Student: The target is a 2Fe-2S iron-sulfur cluster binding domain-containing protein from Alphaproteobacteria.

Target sequence: MRREADMTGTSATFQVTIANRGRTIACAADQTILQAAIAAGIAYPFACATGNCATCISKLDDGTVSLLPRTDAALREAQVRAGLTLTCRAQPRSDVTVTWLARVAD

Starting minibinder sequence: SNHRRRRKVVKEVKEQIKTLNKAIKAFKKKIKTVKSPKIREEFKEFLKHLKLNRLALKVWAKEGSVSEIKEELSLHKIDLKNRMRKLRAHP

Modelled complex:
Amino acid sequence: MRREADMTGTSATFQVTIANRGRTIACAADQTILQAAIAAGIAYPFACATGNCATCISKLDDGTVSLLPRTDAALREAQVRAGLTLTCRAQPRSDVTVTWLARVAD
Amino acid sequence: SNHRRRRKVVKEVKEQIKTLNKAIKAFKKKIKTVKSPKIREEFKEFLKHLKLNRLALKVWAKEGSVSEIKEELSLHKIDLKNRMRKLRAHP
């Protein structure tokens, strides 16, 4: 692979499964999971999308993510260790499965 | 009936989208004139989020239940109000 020639075009794409809807979507490594879900027409709960609130809080059921900046009020480090993430700040680093926790279906 | 209730809430979503369109134009205009690079970058981020909010409201109107749409709409209205307050603080 010729990395120096492809640096601008080397955005990896992963499969992200939204367990709440049984949908698998493509998400680039430089996209957040929330961005990809909304672009694919999945009604994913969120409010601020900046990491200042916890509305997009989700279980990271499988896979790894990199987190963009967020406040501790929105997601504490202990919560990350417990397998939680904020999909508005999470960029995939592997294929990923997430389950949103807001608005559990009746 | 659920059909009548859904039609009413979808109409409210369409009204919020119109409000978001106006806000997006206002942020685009302010970004061109604001002197502080820090504020300009913050407003560019706000613009990205408002565009995501607009797309999301369309998705919720299609995919969400009436109660879910009402809740998302309420949260997005509060979010927009807060961002517009920030915009107006920088004449």

Tutor: Every structure and binding outcome discussed here is a computed prediction, not a measurement.

Student: What does Glu72Asp, in the binder's third helix, do?

Tutor: It is predicted to be damaging. Aspartate keeps the charge on a shorter side chain, but neither version has a reliable placement on the target, so contacts cannot explain the result.

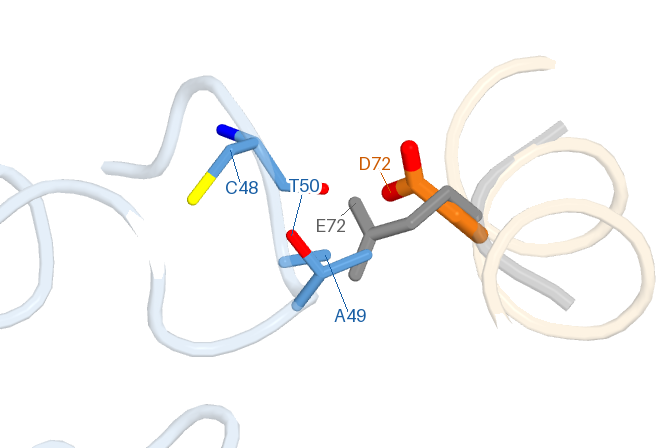
Glu72Asp, with the old binder laid onto the new pose, shows the old side chain in gray, the new in orange and target Cys48, Ala49 and Thr50 in blue. Each close-up shows one of several predicted models, with close polar atoms joined by dashes; the text counts only contacts that most of the models share.

Student: And Val59Tyr, in the second helix?

Tutor: This variant is predicted to bind more weakly. A large aromatic ring replaces a small branched group, but the binding mode remains uncertain, and so does the reason.

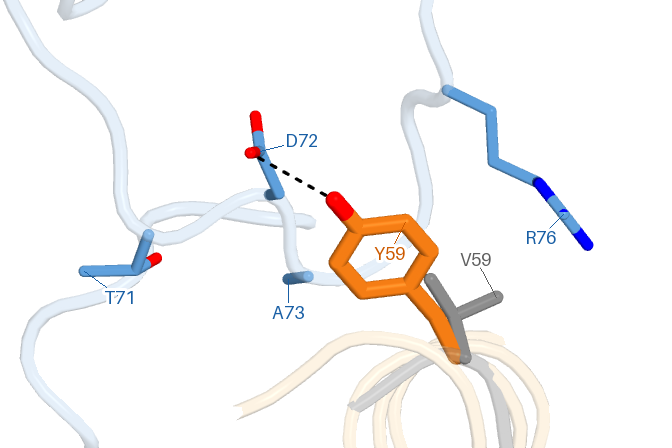
Val59Tyr appears near target Thr71, Asp72, Ala73 and Arg76, with the old binder laid onto the new pose.

Student: How about Glu71Asn, in the third helix?

Tutor: That is predicted to diminish binding, so the starting design remains the parent sequence. The side chain becomes shorter and neutral, again with no dependable complex to interpret.

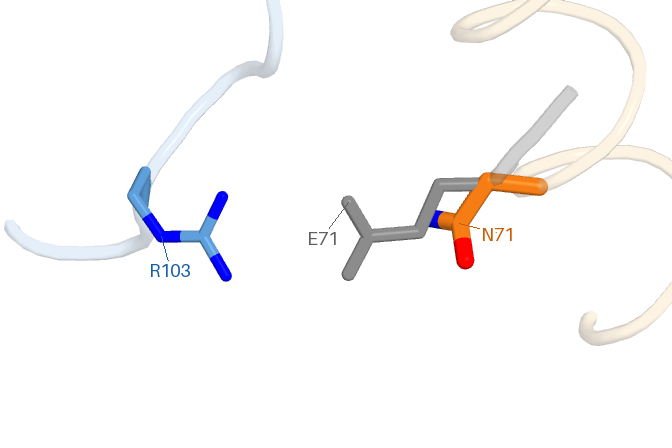
Glu71Asn is shown with target Arg103.

Student: What happens with Trp60Tyr, in the second helix?

Tutor: It is predicted to be advantageous and is carried forward. The binder now adopts a defined position, with Tyr60 resting against target Ala43 and Tyr44 and hydrogen bonding to their backbone and to target Arg103. Tyrosine's hydroxyl can both donate and accept hydrogen bonds, which may suit this partly polar spot better than tryptophan's bulkier ring system.

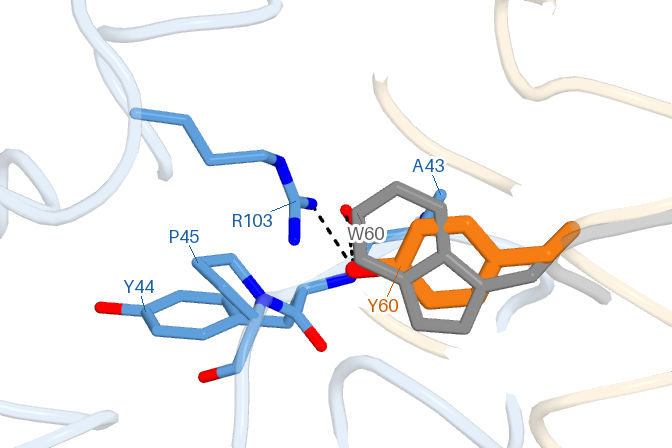
Trp60Tyr is shown with target Ala43, Tyr44, Pro45 and Arg103.

Student: On that new parent sequence, what about Leu75Ile in the third helix?

Tutor: Binding is predicted to be much weaker. Leu75 lies against target Ala47, whereas with isoleucine the binder loses its defined position. Branching next to the backbone may fit poorly here and is less favorable in a helix.

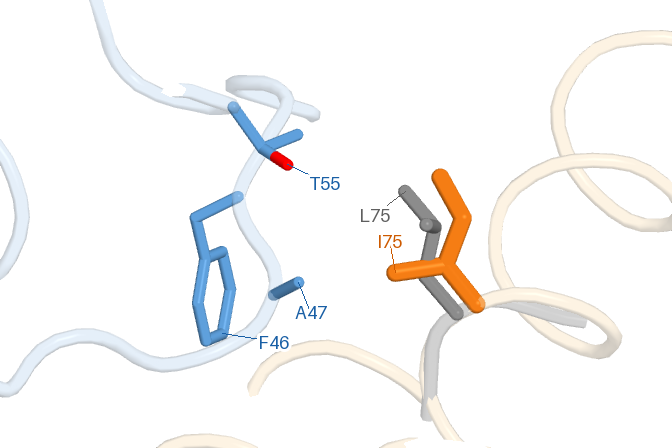
Leu75Ile appears beside target Phe46, Ala47 and Thr55.

Student: And Leu75Arg at the same position?

Tutor: It too is predicted to be very damaging, leaving no reliable binding mode. A long, charged side chain may be hard to accommodate beside the target's nonpolar Ala47.

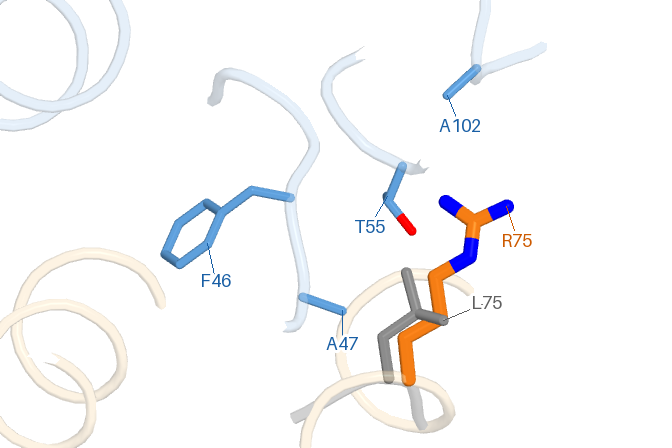
Leu75Arg appears beside target Phe46, Ala47, Thr55 and Ala102.

Student: What does Glu68Lys do in that helix?

Tutor: It is predicted to diminish binding sharply. Glu68 forms a salt bridge with target Arg21, and with lysine the complex becomes uncertain. Reversing the charge probably turns attraction into repulsion.

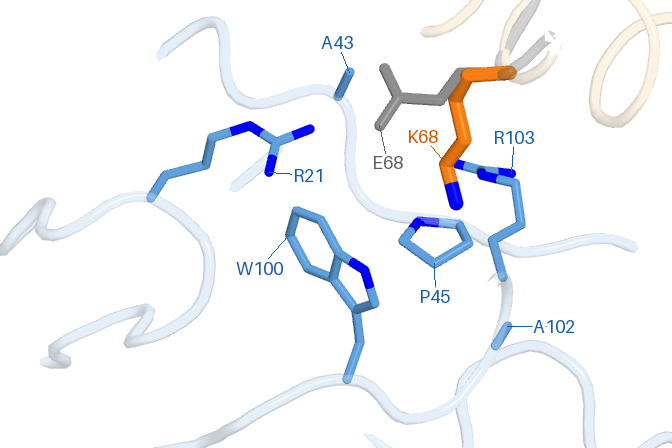
Glu68Lys is laid onto the earlier pose, near target residues including Arg21, Trp100 and Arg103.

Student: How does Glu71Gln fare?

Tutor: The variant is predicted to bind far more weakly. Glu71 leans on target Arg103 and forms a salt bridge with it. Glutamine has nearly the same shape, yet the binder no longer settles into place, suggesting that the negative charge matters.

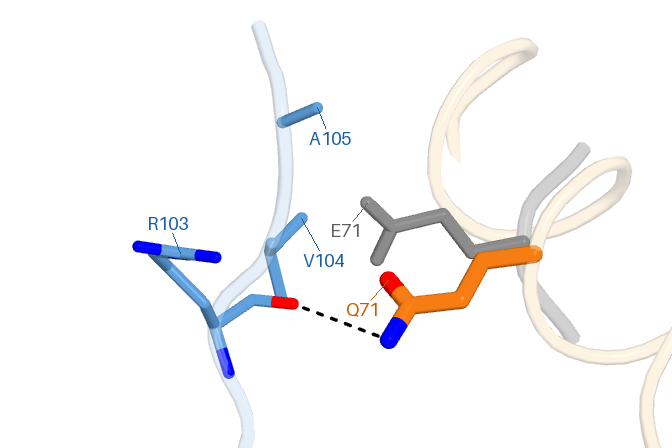
Glu71Gln is shown with target Arg103, Val104 and Ala105.

Student: And Asp79Arg, further along the third helix?

Tutor: This step is predicted to be highly damaging. Asp79 only grazes target Ala47 and Cys48, but arginine leaves the binder without a trustworthy placement. Either its bulk or its opposite charge could be responsible.

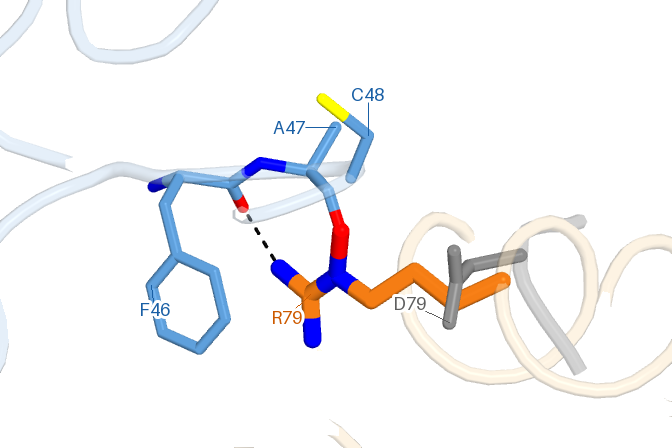
Asp79Arg is shown with target Phe46, Ala47 and Cys48.

Student: What about Arg83Lys, one turn further on?

Tutor: It is predicted to boost binding greatly, and joins Trp60Tyr in the parent sequence. Arg83 hydrogen bonds to the backbone of target Cys48, while Lys83 just brushes target Cys48 and Thr50. Meanwhile, binder Asp79 settles against target Ala47. The slimmer lysine may let the helix seat better, though these contacts hardly explain so large a gain.

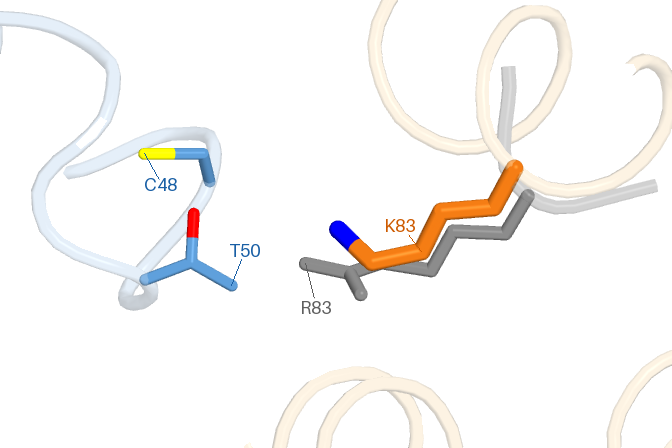
Arg83Lys appears beside target Cys48 and Thr50.

Student: What is the effect of Glu72Gln?

Tutor: Much weaker binding is predicted. Glu72 rests on target Pro45, hydrogen bonds to the backbone of target Phe46 and forms a salt bridge with target Arg103. Glutamine keeps only the backbone bond, and binder Tyr60 and Glu71 also lose contacts with Arg103. New links from binder Glu45 to target Arg89, and from binder Ser67 to target Ala105 and Asp106, do not compensate. Glu72's charge seems to hold Arg103 where its other partners can reach it.

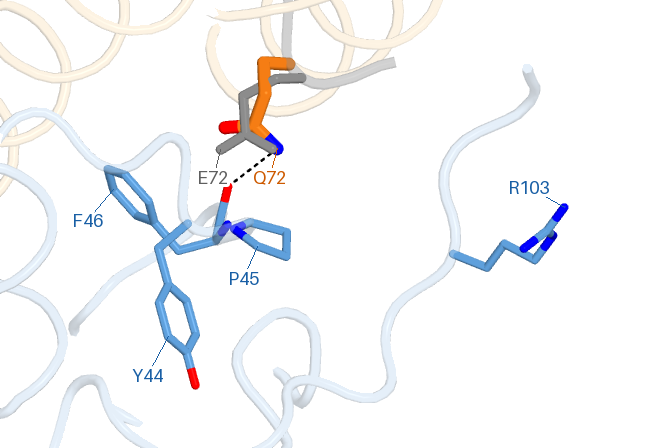
Glu72Gln is shown with target Tyr44, Pro45, Phe46 and Arg103.

Student: And Ser67Asn, early in the third helix?

Tutor: It is predicted to be tolerated, without benefit, so the parent sequence stands. Neither side chain makes a lasting contact with the target, although binder Asp79 gains one with target Cys48.

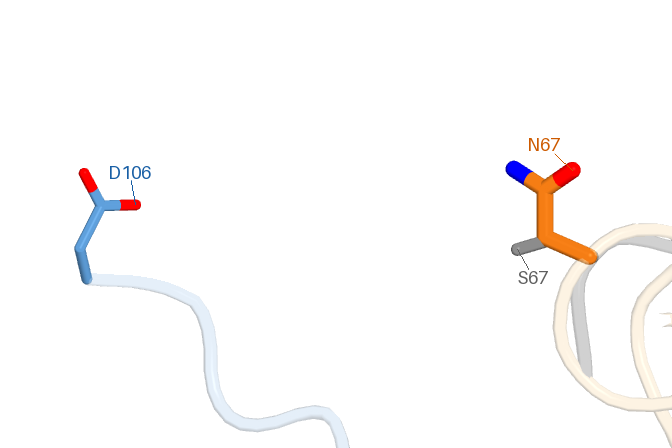
Ser67Asn is shown with target Asp106.

Student: What does Ala56Leu do in the second helix?

Tutor: This mutation is predicted to be severely damaging. Ala56 nestles against target Ile38 and Phe46, and with leucine no reliable complex emerges. The patch is hydrophobic, but probably has room for little more than a methyl group here.

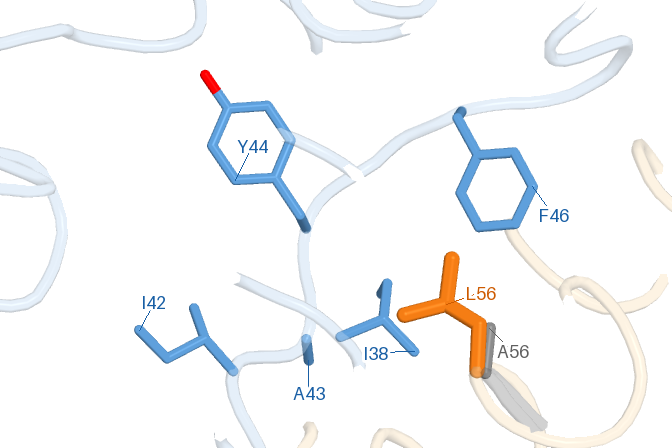
Ala56Leu is laid onto the earlier pose, near target Ile38, Ile42, Ala43, Tyr44 and Phe46.

Student: How about His49Ser, in the same helix?

Tutor: The variant is predicted to bind far more tightly and becomes the parent sequence. His49 lies against target Ala49 and Thr50 and hydrogen bonds to that alanine's backbone, whereas serine keeps only the packing against the alanine. Elsewhere, binder Glu45 gains a salt bridge with target Arg89 and binder Asp79 meets target Cys48, while binder Leu75 eases off target Ala47. A smaller residue may let the surrounding surfaces fit together better.

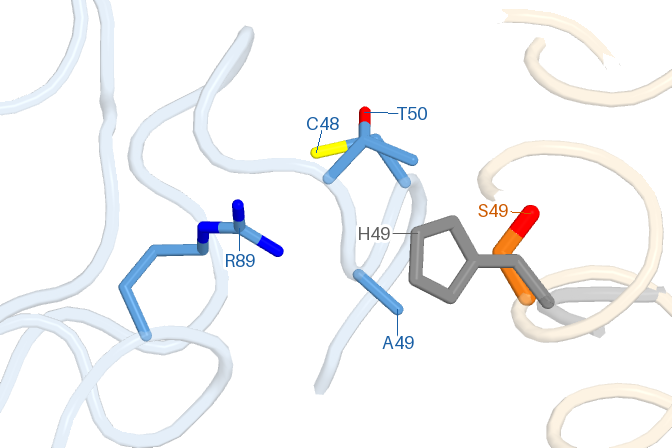
His49Ser is shown with target Cys48, Ala49, Thr50 and Arg89.

Student: What about Arg4Leu, in the first helix?

Tutor: Predicted binding is essentially unchanged, and the mutation is not kept. Neither residue engages the target consistently, which probably explains why losing the charge matters little.

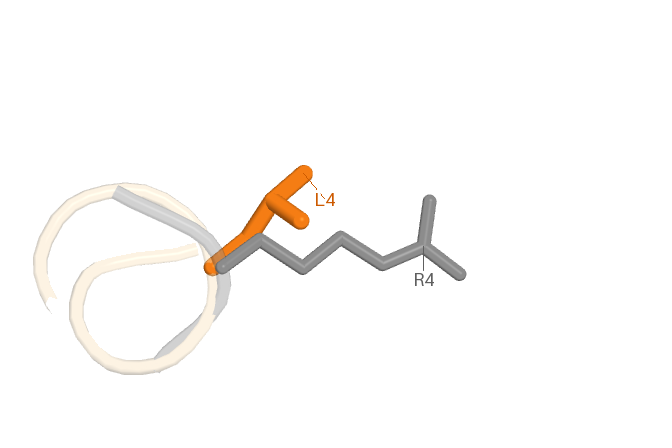
Arg4Leu has no target residue close enough to be drawn.

Student: And Leu75Ala?

Tutor: It is predicted to be tolerated, with no gain, so leucine stays. In this parent sequence Leu75 only skims target Phe46, Ala47 and Thr55, and alanine lightly touches target Ala47 and Arg103. Isoleucine and arginine may therefore have introduced a poor fit rather than removed an essential contact, though they belong to an earlier parent sequence.

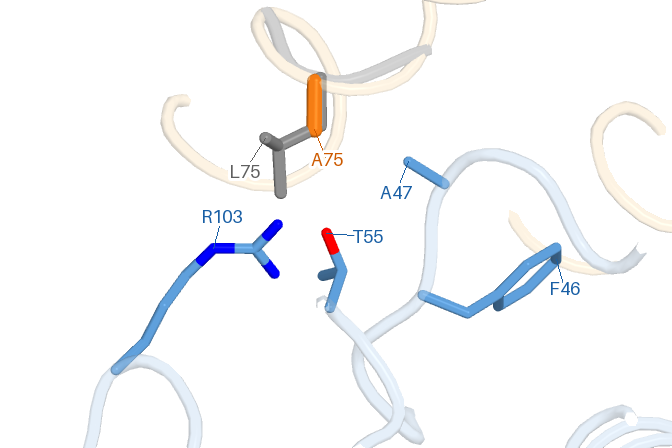
Leu75Ala appears beside target Phe46, Ala47, Thr55 and Arg103.

Student: What does Pro37Lys do, early in the second helix?

Tutor: The step is predicted to be neutral and is not carried forward. Proline and lysine differ greatly in flexibility and charge, but neither has a persistent partner on the target.

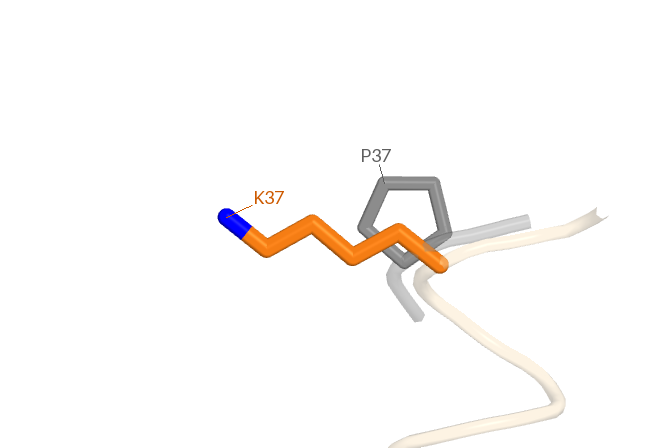
Pro37Lys is shown with no target residue near enough to include.

Student: And Phe46Asp, in the binder's second helix?

Tutor: It is predicted to leave binding about the same, so it is not adopted. The binder's Phe46 rests against target Thr50, which aspartate scarcely reaches. Binder Ser49 gains a hydrogen bond to the backbone of target Cys48, perhaps offsetting the loss.

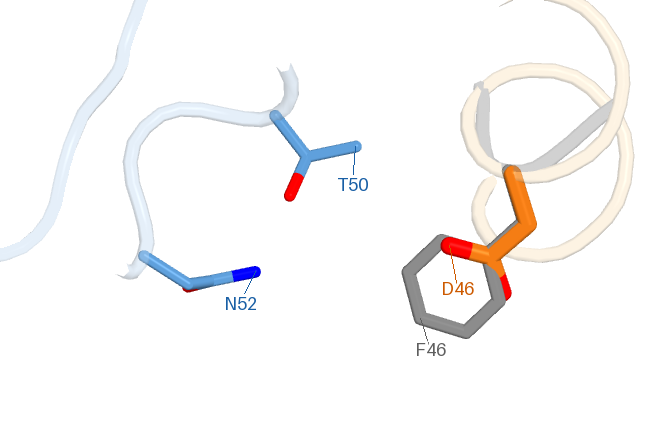
Phe46Asp is shown with target Thr50 and Asn52.

Student: Which design comes out best overall?

Tutor: Trp60Tyr+Arg83Lys+His49Ser, which has a confidently modelled interface and is predicted to bind far more tightly than the starting design.

Its sequence is: SNHRRRRKVVKEVKEQIKTLNKAIKAFKKKIKTVKSPKIREEFKEFLKSLKLNRLALKVYAKEGSVSEIKEELSLHKIDLKNKMRKLRAHP

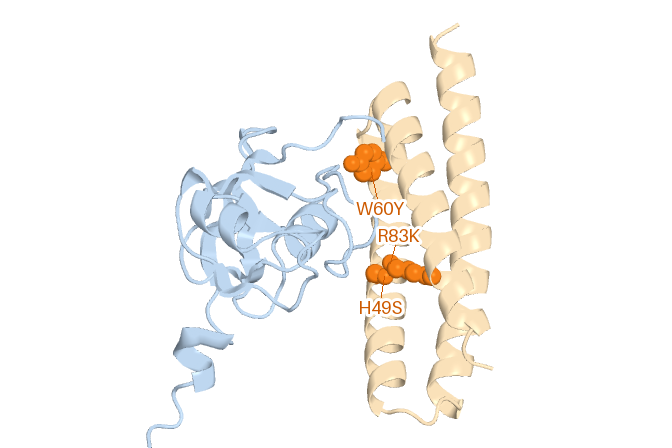
The whole final complex shows the target in pale blue, the binder in pale orange and the side chains that differ from the start as orange spheres.

Student: So what does this target want from a binder?

Tutor: The predictions favor two helices with different jobs. The binder's second helix covers a largely hydrophobic patch: Leu52, Asn53, Leu55 and a small Ala56 gather around target Ile38 and Phe46, while binder Val59 meets target Gly41, Ile42 and Ala43. Tyrosine at binder position 60 combines packing with hydrogen bonds, and a small serine is favored over histidine at 49.

The third helix reaches the backbone of a target loop. Binder Glu72 and His76 hydrogen bond to target Phe46, and binder Asp79 rests on target Ala47 and Cys48. Lysine is favored over arginine at binder position 83, and in the final complex it bonds to the backbone of that cysteine.

The models also favor acidic side chains facing the target's arginines: binder Glu68 with Arg21, Glu72 with Arg103 and Glu45 with Arg89. They argue against altering the binder's glutamates at 68, 71 or 72, enlarging Ala56, or placing isoleucine at 75 or arginine at 75 or 79. Binder positions 4, 37 and 67, which lack lasting target contacts, appear to offer more freedom.